# Mutations in a minibinder against the growth inhibitor PemK

Target, PemK from Alphaproteobacteria: MASLKPETGLVVRYRYRYLWRRQHDAGEETGRKARPACVVIPVGSGEEVVLLPLTTQQPGADRGAVQVPETERRRLKLRGDSPTWIIVDEANVDRLPQSYHLEPLSYSPPVFAYGTLSPAVIKVVLAALARIVRERRLKTVRRAR

Starting minibinder, 79 residues: SLPDRVKEVVKDLNSPILLVEVFPIPMKGDPKGNLLVFILIDYVNKEGKEKTAIYILIIDKDGNVLPSSEEKRIYEIDK

This is the structural model for those sequences.
Amino acid sequence: MASLKPETGLVVRYRYRYLWRRQHDAGEETGRKARPACVVIPVGSGEEVVLLPLTTQQPGADRGAVQVPETERRRLKLRGDSPTWIIVDEANVDRLPQSYHLEPLSYSPPVFAYGTLSPAVIKVVLAALARIVRERRLKTVRRAR
Amino acid sequence: SLPDRVKEVVKDLNSPILLVEVFPIPMKGDPKGNLLVFILIDYVNKEGKEKTAIYILIIDKDGNVLPSSEEKRIYEIDK
């Protein structure tokens, strides 16, 4: 089995019916359907990652989010013809490739990633994330092992 | 307000402009487990441009930064 190596800006398909802190406390484990992609930000020695979810539902003005440029959305073959946003004011923390929450894009061969965001988009995402951290508005959920 | 193990890491960075945000990562059987730590450092680079360094670290119960290697996760962005 090919090993998924985390890199900054890697976009993976995740079983992320995003586990908000309330949903996690209610015992929800996984969504019923394959979920949209997440952006990977690696940390730590154990392949720990911060996962930022993508959504096609336009976020409210009070949310921290970055719209994925249309050329980037097409290049990565993200689903739908709708605009896509990266949420940066909450995240899940998980360990790849051992995560039970990954959804493969194909099975023969197994593929878990859409590709990697361009450096320019990564900079925009990290700048937005930094702003959320400065405002102490970042919320995290540790995914259970 | 910062845990002592985080204060030690921040001290080693020797920077006057820091913001630190800490998220506990409880481990089964060890509620003091690891910490996920974001450290933001504002600085001026060699070209005179204002930048922010983002450090994203895991600090264990003993104060070790994970990975313990020289290659910490550092991201540099425009301020």
């Amino acid at each position: 089995m090919a090993s998924l190596k985390p890199e900054t800006g890697l976009v993976v398909r995740y079983r992320y019916r995003y586990l908000w802190r309330r949903q996690h406390d209610a015992g929800e484990e996984t969504g019923r359907k394959a979920r949209p992609a997440c952006v990977v930000i690696p940390v730590g020695s154990g392949e720990e990652v911060v996962l930022l979810p993508l959504t096609t539902q336009q976020p409210g003005a009070d949310r921290g989010a970055v719209q994925v440029p249309e050329t980037e959305r097409r290049r990565l073959k993200l689903r739908g013809d709708s605009p896509t946003w990266i949420i940066v004011d909450e995240a899940n923390v998980d360990r790849l490739p051992q995560s039970y929450h990954l959804e493969p894009l194909s099975y023969s061969p197994p593929v878990f990633a859409y590709g990697t965001l361009s450096p320019a988009v990564i900079k925009v995402v990290l700048a937005a994330l930094a702003r959320i951290v400065r405002e102490r508005r970042l919320k995290t959920v540790r995914r259970a092992r | 307000s910062l845990p002592d193990r985080v204060k030690e890491v921040v001290k080693d960075l020797n920077s006057p402009i820091l913001l630190v945000e800490v998220f506990p990562i409880p481990m089964k059987g060890d509620p003091k487990g690891n910490l996920l730590v974001f450290i933001l450092i504002d600085y001026v680079n060699k070209e005179g441009k204002e930048k922010t360094a983002i450090y994203i670290l895991i600090i264990d119960k003993d104060g070790n930064v994970l990975p313990s290697s020289e290659e910490k996760r550092i991201y540099e962005i425009d301020k």

The binder's strands lay across a target helix bearing L126, A127, A130, V133 and R134. They also reached target I41 to G44 on one side and R136, L138 and T140 on the other. The site was largely nonpolar, with salt bridges from binder E21 to target R136 and from binder D42 to target R134. All structures and effects on binding described here were computed, not measured.

## 1. L57→V

Binder L57, in the third strand, had no stable contact with the target. With valine there, the design was a better predicted binder, and the mutation was kept. V57 only grazed target V43, but binder L18, L19 and L36 gained contacts with target R134, R136 and V50, respectively. Valine favors strands and may have helped seat the sheet.

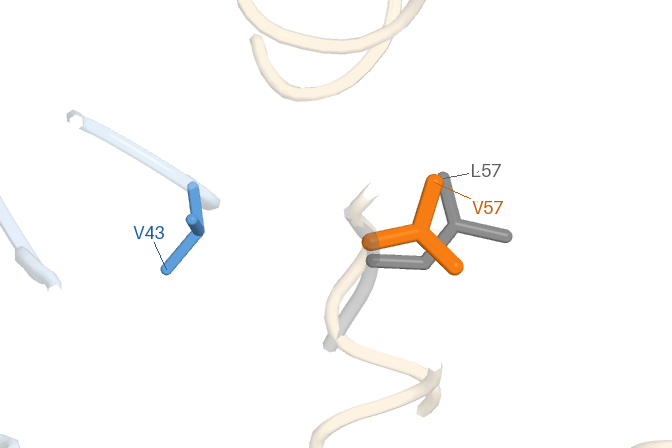
Binder L57→V beside target V43, with the old side chain gray, the new one orange and the target blue. Dashes in these pictures mark polar contacts in a single prediction; some don't hold up in repeat predictions, and the text doesn't count them.

## 2. F23→L + L66→Y

Binder F23 rested against target L138 and T140, while loop residue L66 brushed target S45. The pair was expected to reduce affinity sharply. L23 kept L138 but lost T140, and Y66 lay against target G44 and S45. Leucine may have covered too little of the surface under the ring, although neither mutation was tested alone.

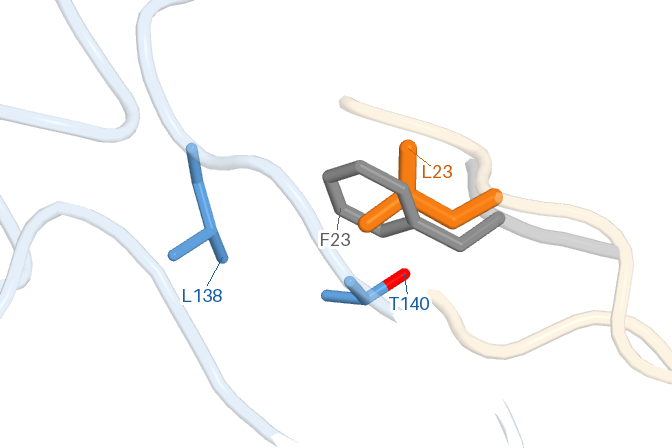
Binder F23→L with target L138 and T140.

## 3. L19→F + Y75→D

Binder L19 contacted target V133, R134 and R136, and binder Y75 touched target L126 and hydrogen-bonded to T8. Predicted affinity was essentially unchanged, and the variant was set aside. F19 kept the same partners, whereas D75 retained only L126. The bond to T8 thus appeared dispensable, unless F19 made up for it.

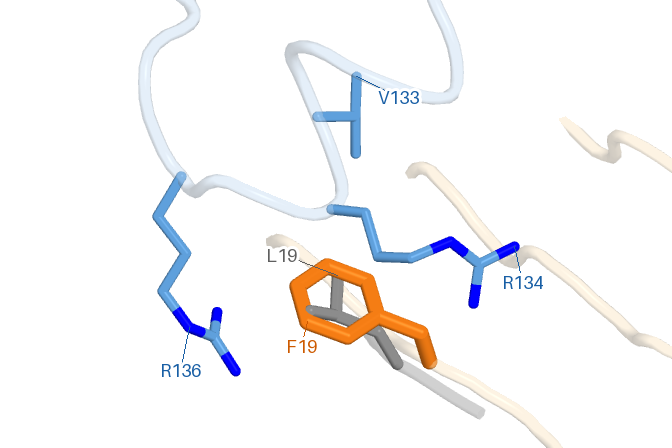
Binder L19→F with target V133, R134 and R136.

## 4. L40→E + I54→V

Both binder residues faced the target helix, L40 at A130, V133 and R134, and I54 at A130. This variant was a far poorer predicted binder and could not be placed reliably on the target. A carboxylate against nonpolar surface, a shortened neighbor, or both may have disrupted the packing.

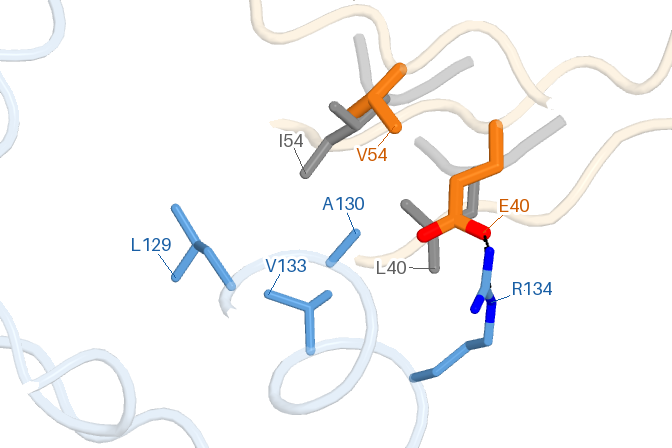
Binder L40→E + I54→V with target L129, A130, V133 and R134.

## 5. M27→I

Binder M27 sat in a loop without a lasting target contact. Isoleucine left predicted binding about the same and was not adopted. I27 likewise found no partner, and a new contact between binder L66 and target S45 brought no evident benefit.

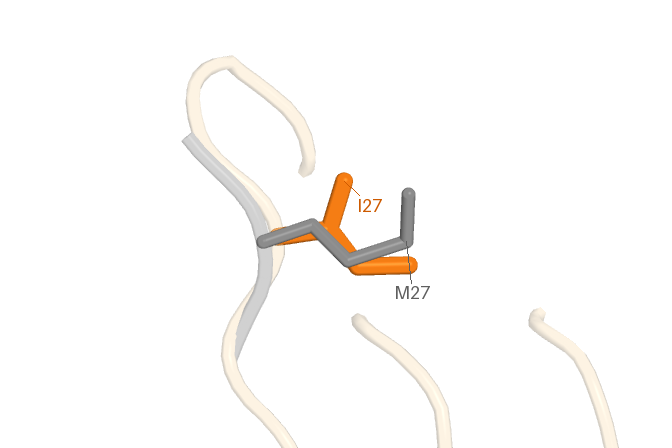
Binder M27→I, with no target residue near enough to draw.

## 6. L19→D + L66→R

Charges replaced binder L19, which lay against target V133, R134 and R136, and binder L66, which skimmed target S45. The result was a poorer predicted binder. D19 formed a salt bridge with R136, and R66 grazed target E48, but binder E21 and D42 lost their salt bridges. The added acid may have competed for the target's arginines while giving up nonpolar contact.

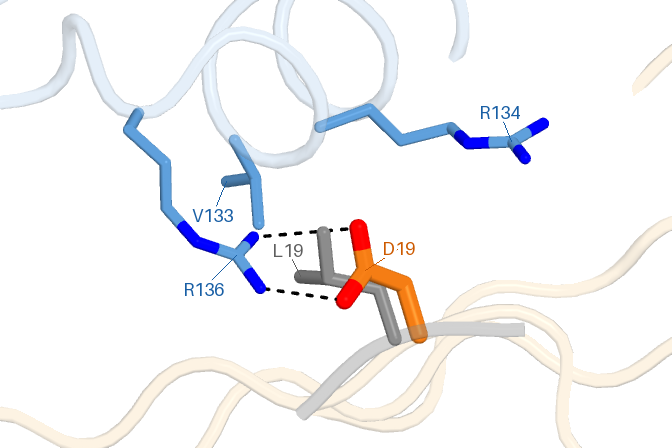
Binder L19→D near target V133, R134 and R136.

## 7. L66→E + P67→Q

In this binder loop, L66 lightly touched target S45 and P67 had no steady partner. Expected affinity stayed level with that of the best design so far. E66 met target G44, Q67 brushed G44 and S45, and binder S68 reached S45. These peripheral contacts apparently added little, and neither mutation was kept.

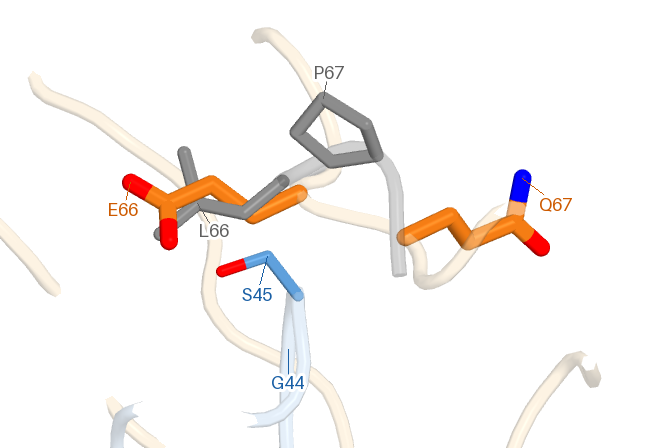
Binder L66→E + P67→Q with target G44 and S45.

## 8. E21→W + F23→L

Binder E21 touched target V133 and formed a salt bridge with R136, while binder F23 covered target L138 and T140. Together the mutations were expected to reduce affinity greatly. W21 kept both neighbors but lacked the charge pairing, and L23 again lost T140. Two large losses sharing F23→L cast suspicion on that mutation without isolating it.

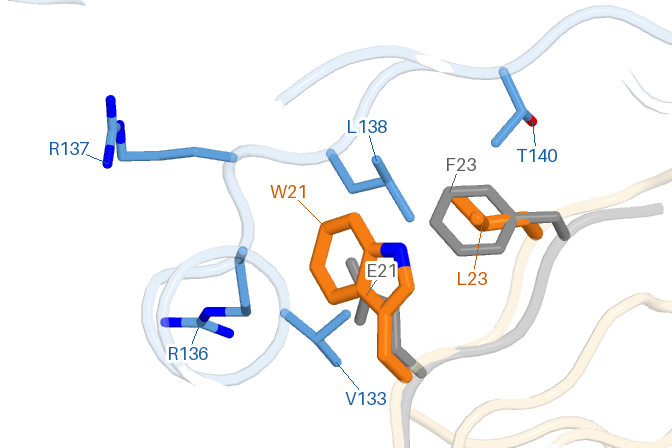
Binder E21→W + F23→L with target V133, R136, R137, L138 and T140.

## 9. M27→I + I74→R

Neither of the binder loop residues M27 and I74 had a stable target contact. Replacing both was expected to enhance affinity, and both mutations were carried forward. The new side chains also stayed off the target, and binder T52 lost its hydrogen bond to target R134, so contacts did not explain the gain. Since M27→I alone had been neutral, I74→R was probably responsible, by itself or in combination.

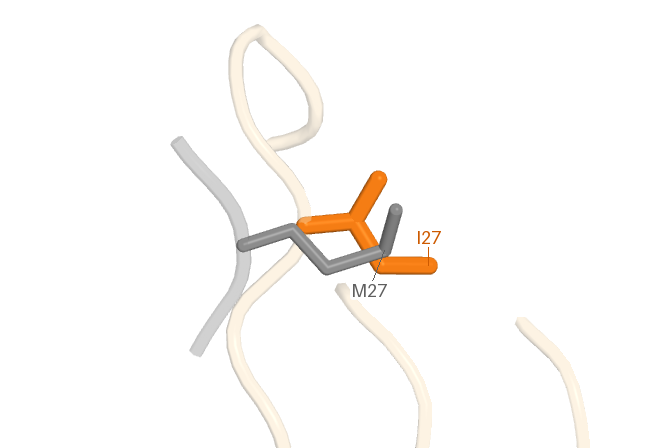
Binder M27→I, with no target residue within drawing distance.

## 10. S15→L + L19→A

Binder S15 lay in a loop clear of the target, whereas L19 spanned target V133, R134 and R136. The variant was a better predicted binder and became the best design so far. L15 made no steady contact, and A19 touched only V133. Binder I54 and Y75 gained target V133 and I41, respectively, while binder E21 lost its salt bridge. A smaller residue 19 may have let the sheet settle differently, though L15 could also have contributed.

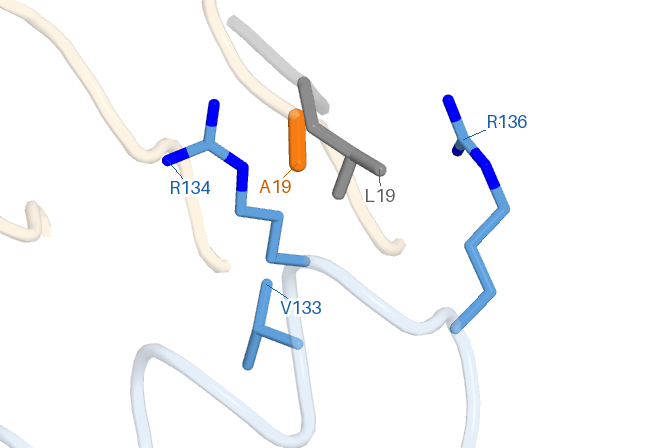
Binder L19→A beside target V133, R134 and R136.

## 11. F38→V + I54→Q

Binder F38 lay against target V133 and L138, and binder I54 against target A130 and V133. The double mutant was a much poorer predicted binder, with no trustworthy model of the complex. Shrinking one central side chain and making the other polar plausibly eroded the hydrophobic patch around V133.

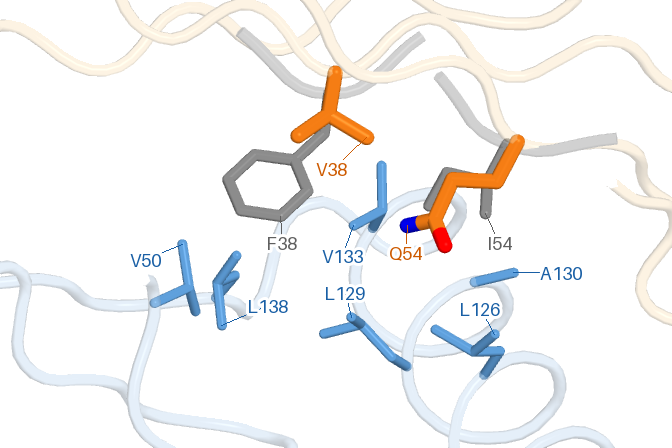
Binder F38→V + I54→Q, laid onto the earlier design's pose, with target V50, L126, L129, A130, V133 and L138.

## 12. F38→I + I77→N

Binder F38, over target V133 and L138, was changed along with I77, which contacted target L126 and A127. A large reduction in affinity was predicted. I38 kept only V133, and N77 traded L126 for target K123 while retaining A127. Each position thus lost a target leucine, and either loss could have mattered.

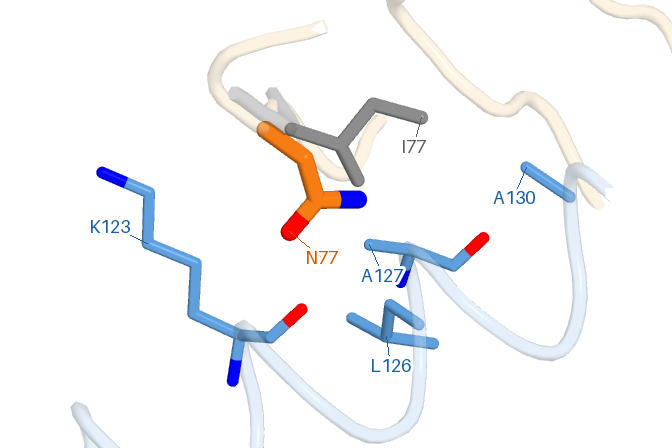
Binder I77→N with target K123, L126, A127 and A130.

## 13. L40→I + E76→W

Binder L40 now leaned on target R134, and E76 only skimmed target K123. The variant was neither a better nor a poorer predicted binder and was not retained. I40 touched target A130 and R134, while W76 had no steady partner. The pose shifted, pairing binder E21 with R134 and bringing binder F23 onto target V133 and R134. Isoleucine probably preserved the nonpolar character of position 40.

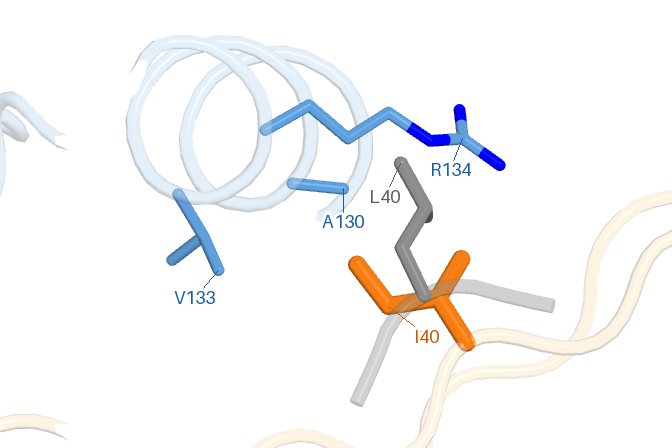
Binder L40→I with target A130, V133 and R134.

## 14. F38→D + I56→M

Binder F38 contacted target V133 and L138, and binder I56 contacted target I41 and V43. Expected affinity hardly changed, and the pair was not kept. In a shifted pose, D38 touched only V133, while M56 held its partners and added a backbone hydrogen bond to target G44. Tolerance of an acid at this nonpolar site was surprising, and M56 or the shift may have compensated.

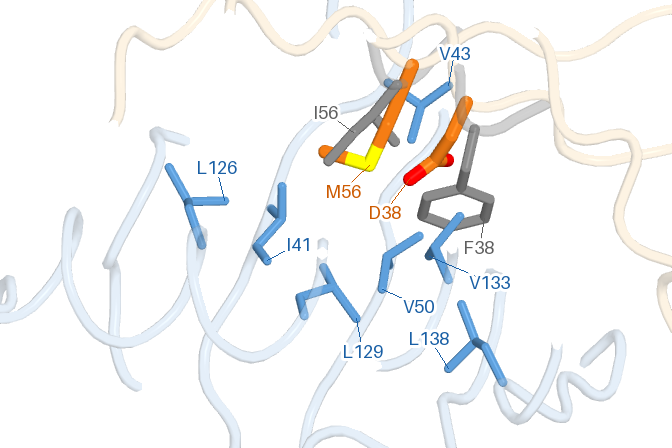
Binder F38→D + I56→M amid target I41, V43, V50, L126, L129, V133 and L138.

## 15. L36→Y

Binder L36, in the second strand, nestled against target V43 and V50. Tyrosine alone made the design a far poorer predicted binder. Y36 kept both valines and added target V93 as the pose shifted. Despite the extra contact, the larger ring and its hydroxyl probably fitted this valine-lined surface badly.

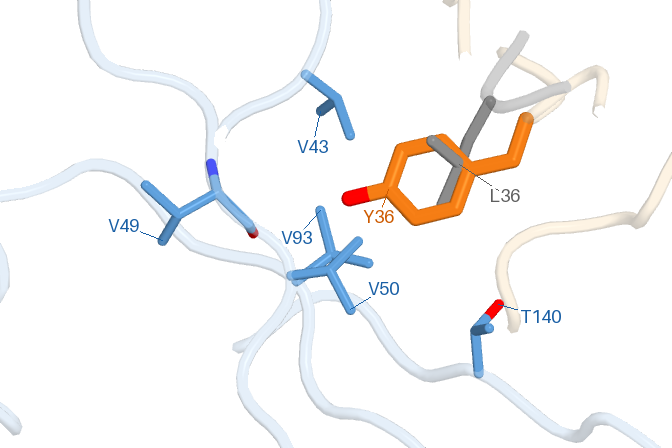
Binder L36→Y with target V43, V49, V50, V93 and T140.

## 16. F38→Y + E76→R

Binder F38 sat on target V133 and L138, and E76 brushed target K123. These mutations were expected to reduce affinity. The pose again shifted, with Y38 also reaching target L129 and R76 still grazing K123. A hydroxyl among nonpolar residues or a positive charge near the lysine could have been the cost.

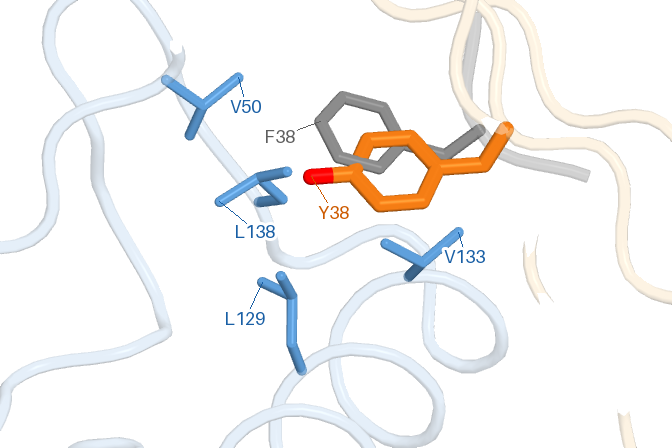
Binder F38→Y with target V50, L129, V133 and L138.

## 17. R5→F + K79→R

Neither binder R5, in the helix, nor the terminal K79 engaged the target steadily. The variant was a better predicted binder, and both mutations were kept. F5 and R79 also lacked stable contacts, but the pose shifted, moving binder E21 from target R136 to R134 and binder F23 onto target V133 and R134. Similar shifts had accompanied neutral and poorer variants, so these contacts alone did not explain the gain. An effect on the binder's own fold was possible.

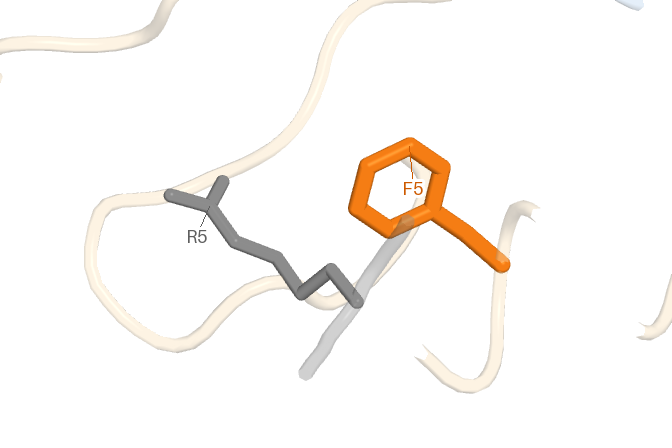
Binder R5→F, with the earlier binder laid onto the variant's pose and no target residue near enough to draw.

## 18. I27→Y + D30→Q

In the shifted pose, binder I27 lay against target V93, V141 and R142, and binder D30 formed a salt bridge with R142. Mutating both was expected to reduce affinity steeply. Y27 hydrogen-bonded to target E48 and R142 but left both valines, and Q30 lost contact. The new hydrogen bonds apparently could not replace the nonpolar packing and charge pair.

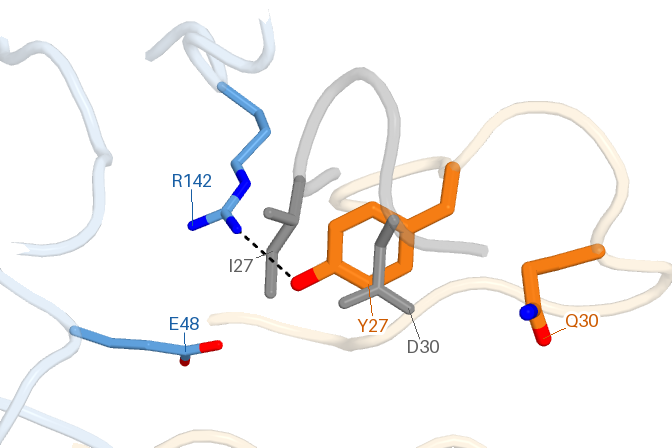
Binder I27→Y + D30→Q near target E48 and R142, with the earlier binder laid onto the variant's pose.

## The final design and what the predictions favor

Variant 17 was the best overall and a far better predicted binder than the start. It carried R5→F + S15→L + L19→A + M27→I + L57→V + I74→R + K79→R.

Final sequence: SLPDFVKEVVKDLNLPILAVEVFPIPIKGDPKGNLLVFILIDYVNKEGKEKTAIYIVIIDKDGNVLPSSEEKRRYEIDR

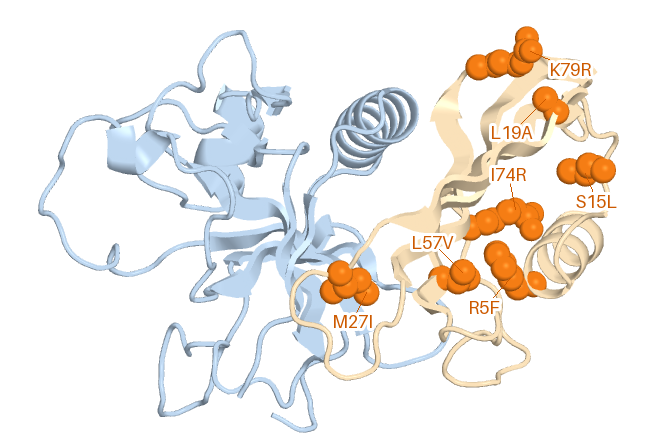
The final complex, with the target pale blue, the binder pale orange and the side chains that differ from the start as orange spheres.

Most retained mutations lay outside the interface when introduced, so supporting positions appear worth varying. At the interface itself, the predictions favor a nonpolar sheet face: binder F23 and F38 around target V133, aliphatic residues at binder 40, 54 and 77 along the target helix, and leucine at binder 36 against target V50. At the rim, they favor acids at binder 21 and 42 near target R134 and at binder 30 near target R142. Alanine suits binder 19, and isoleucine at binder 27 suits target V93 and V141.

The predictions disfavor tyrosine at binder 36 most clearly. On the evidence of paired mutations, they also argue against leucine at binder 23, acids at 19 or 40, polar residues at 54 or 77, and replacing I27 and D30 together. Phenylalanine remains the safest choice at binder 38, although aspartate was tolerated alongside M56. Added contacts alone are no assurance of higher predicted affinity.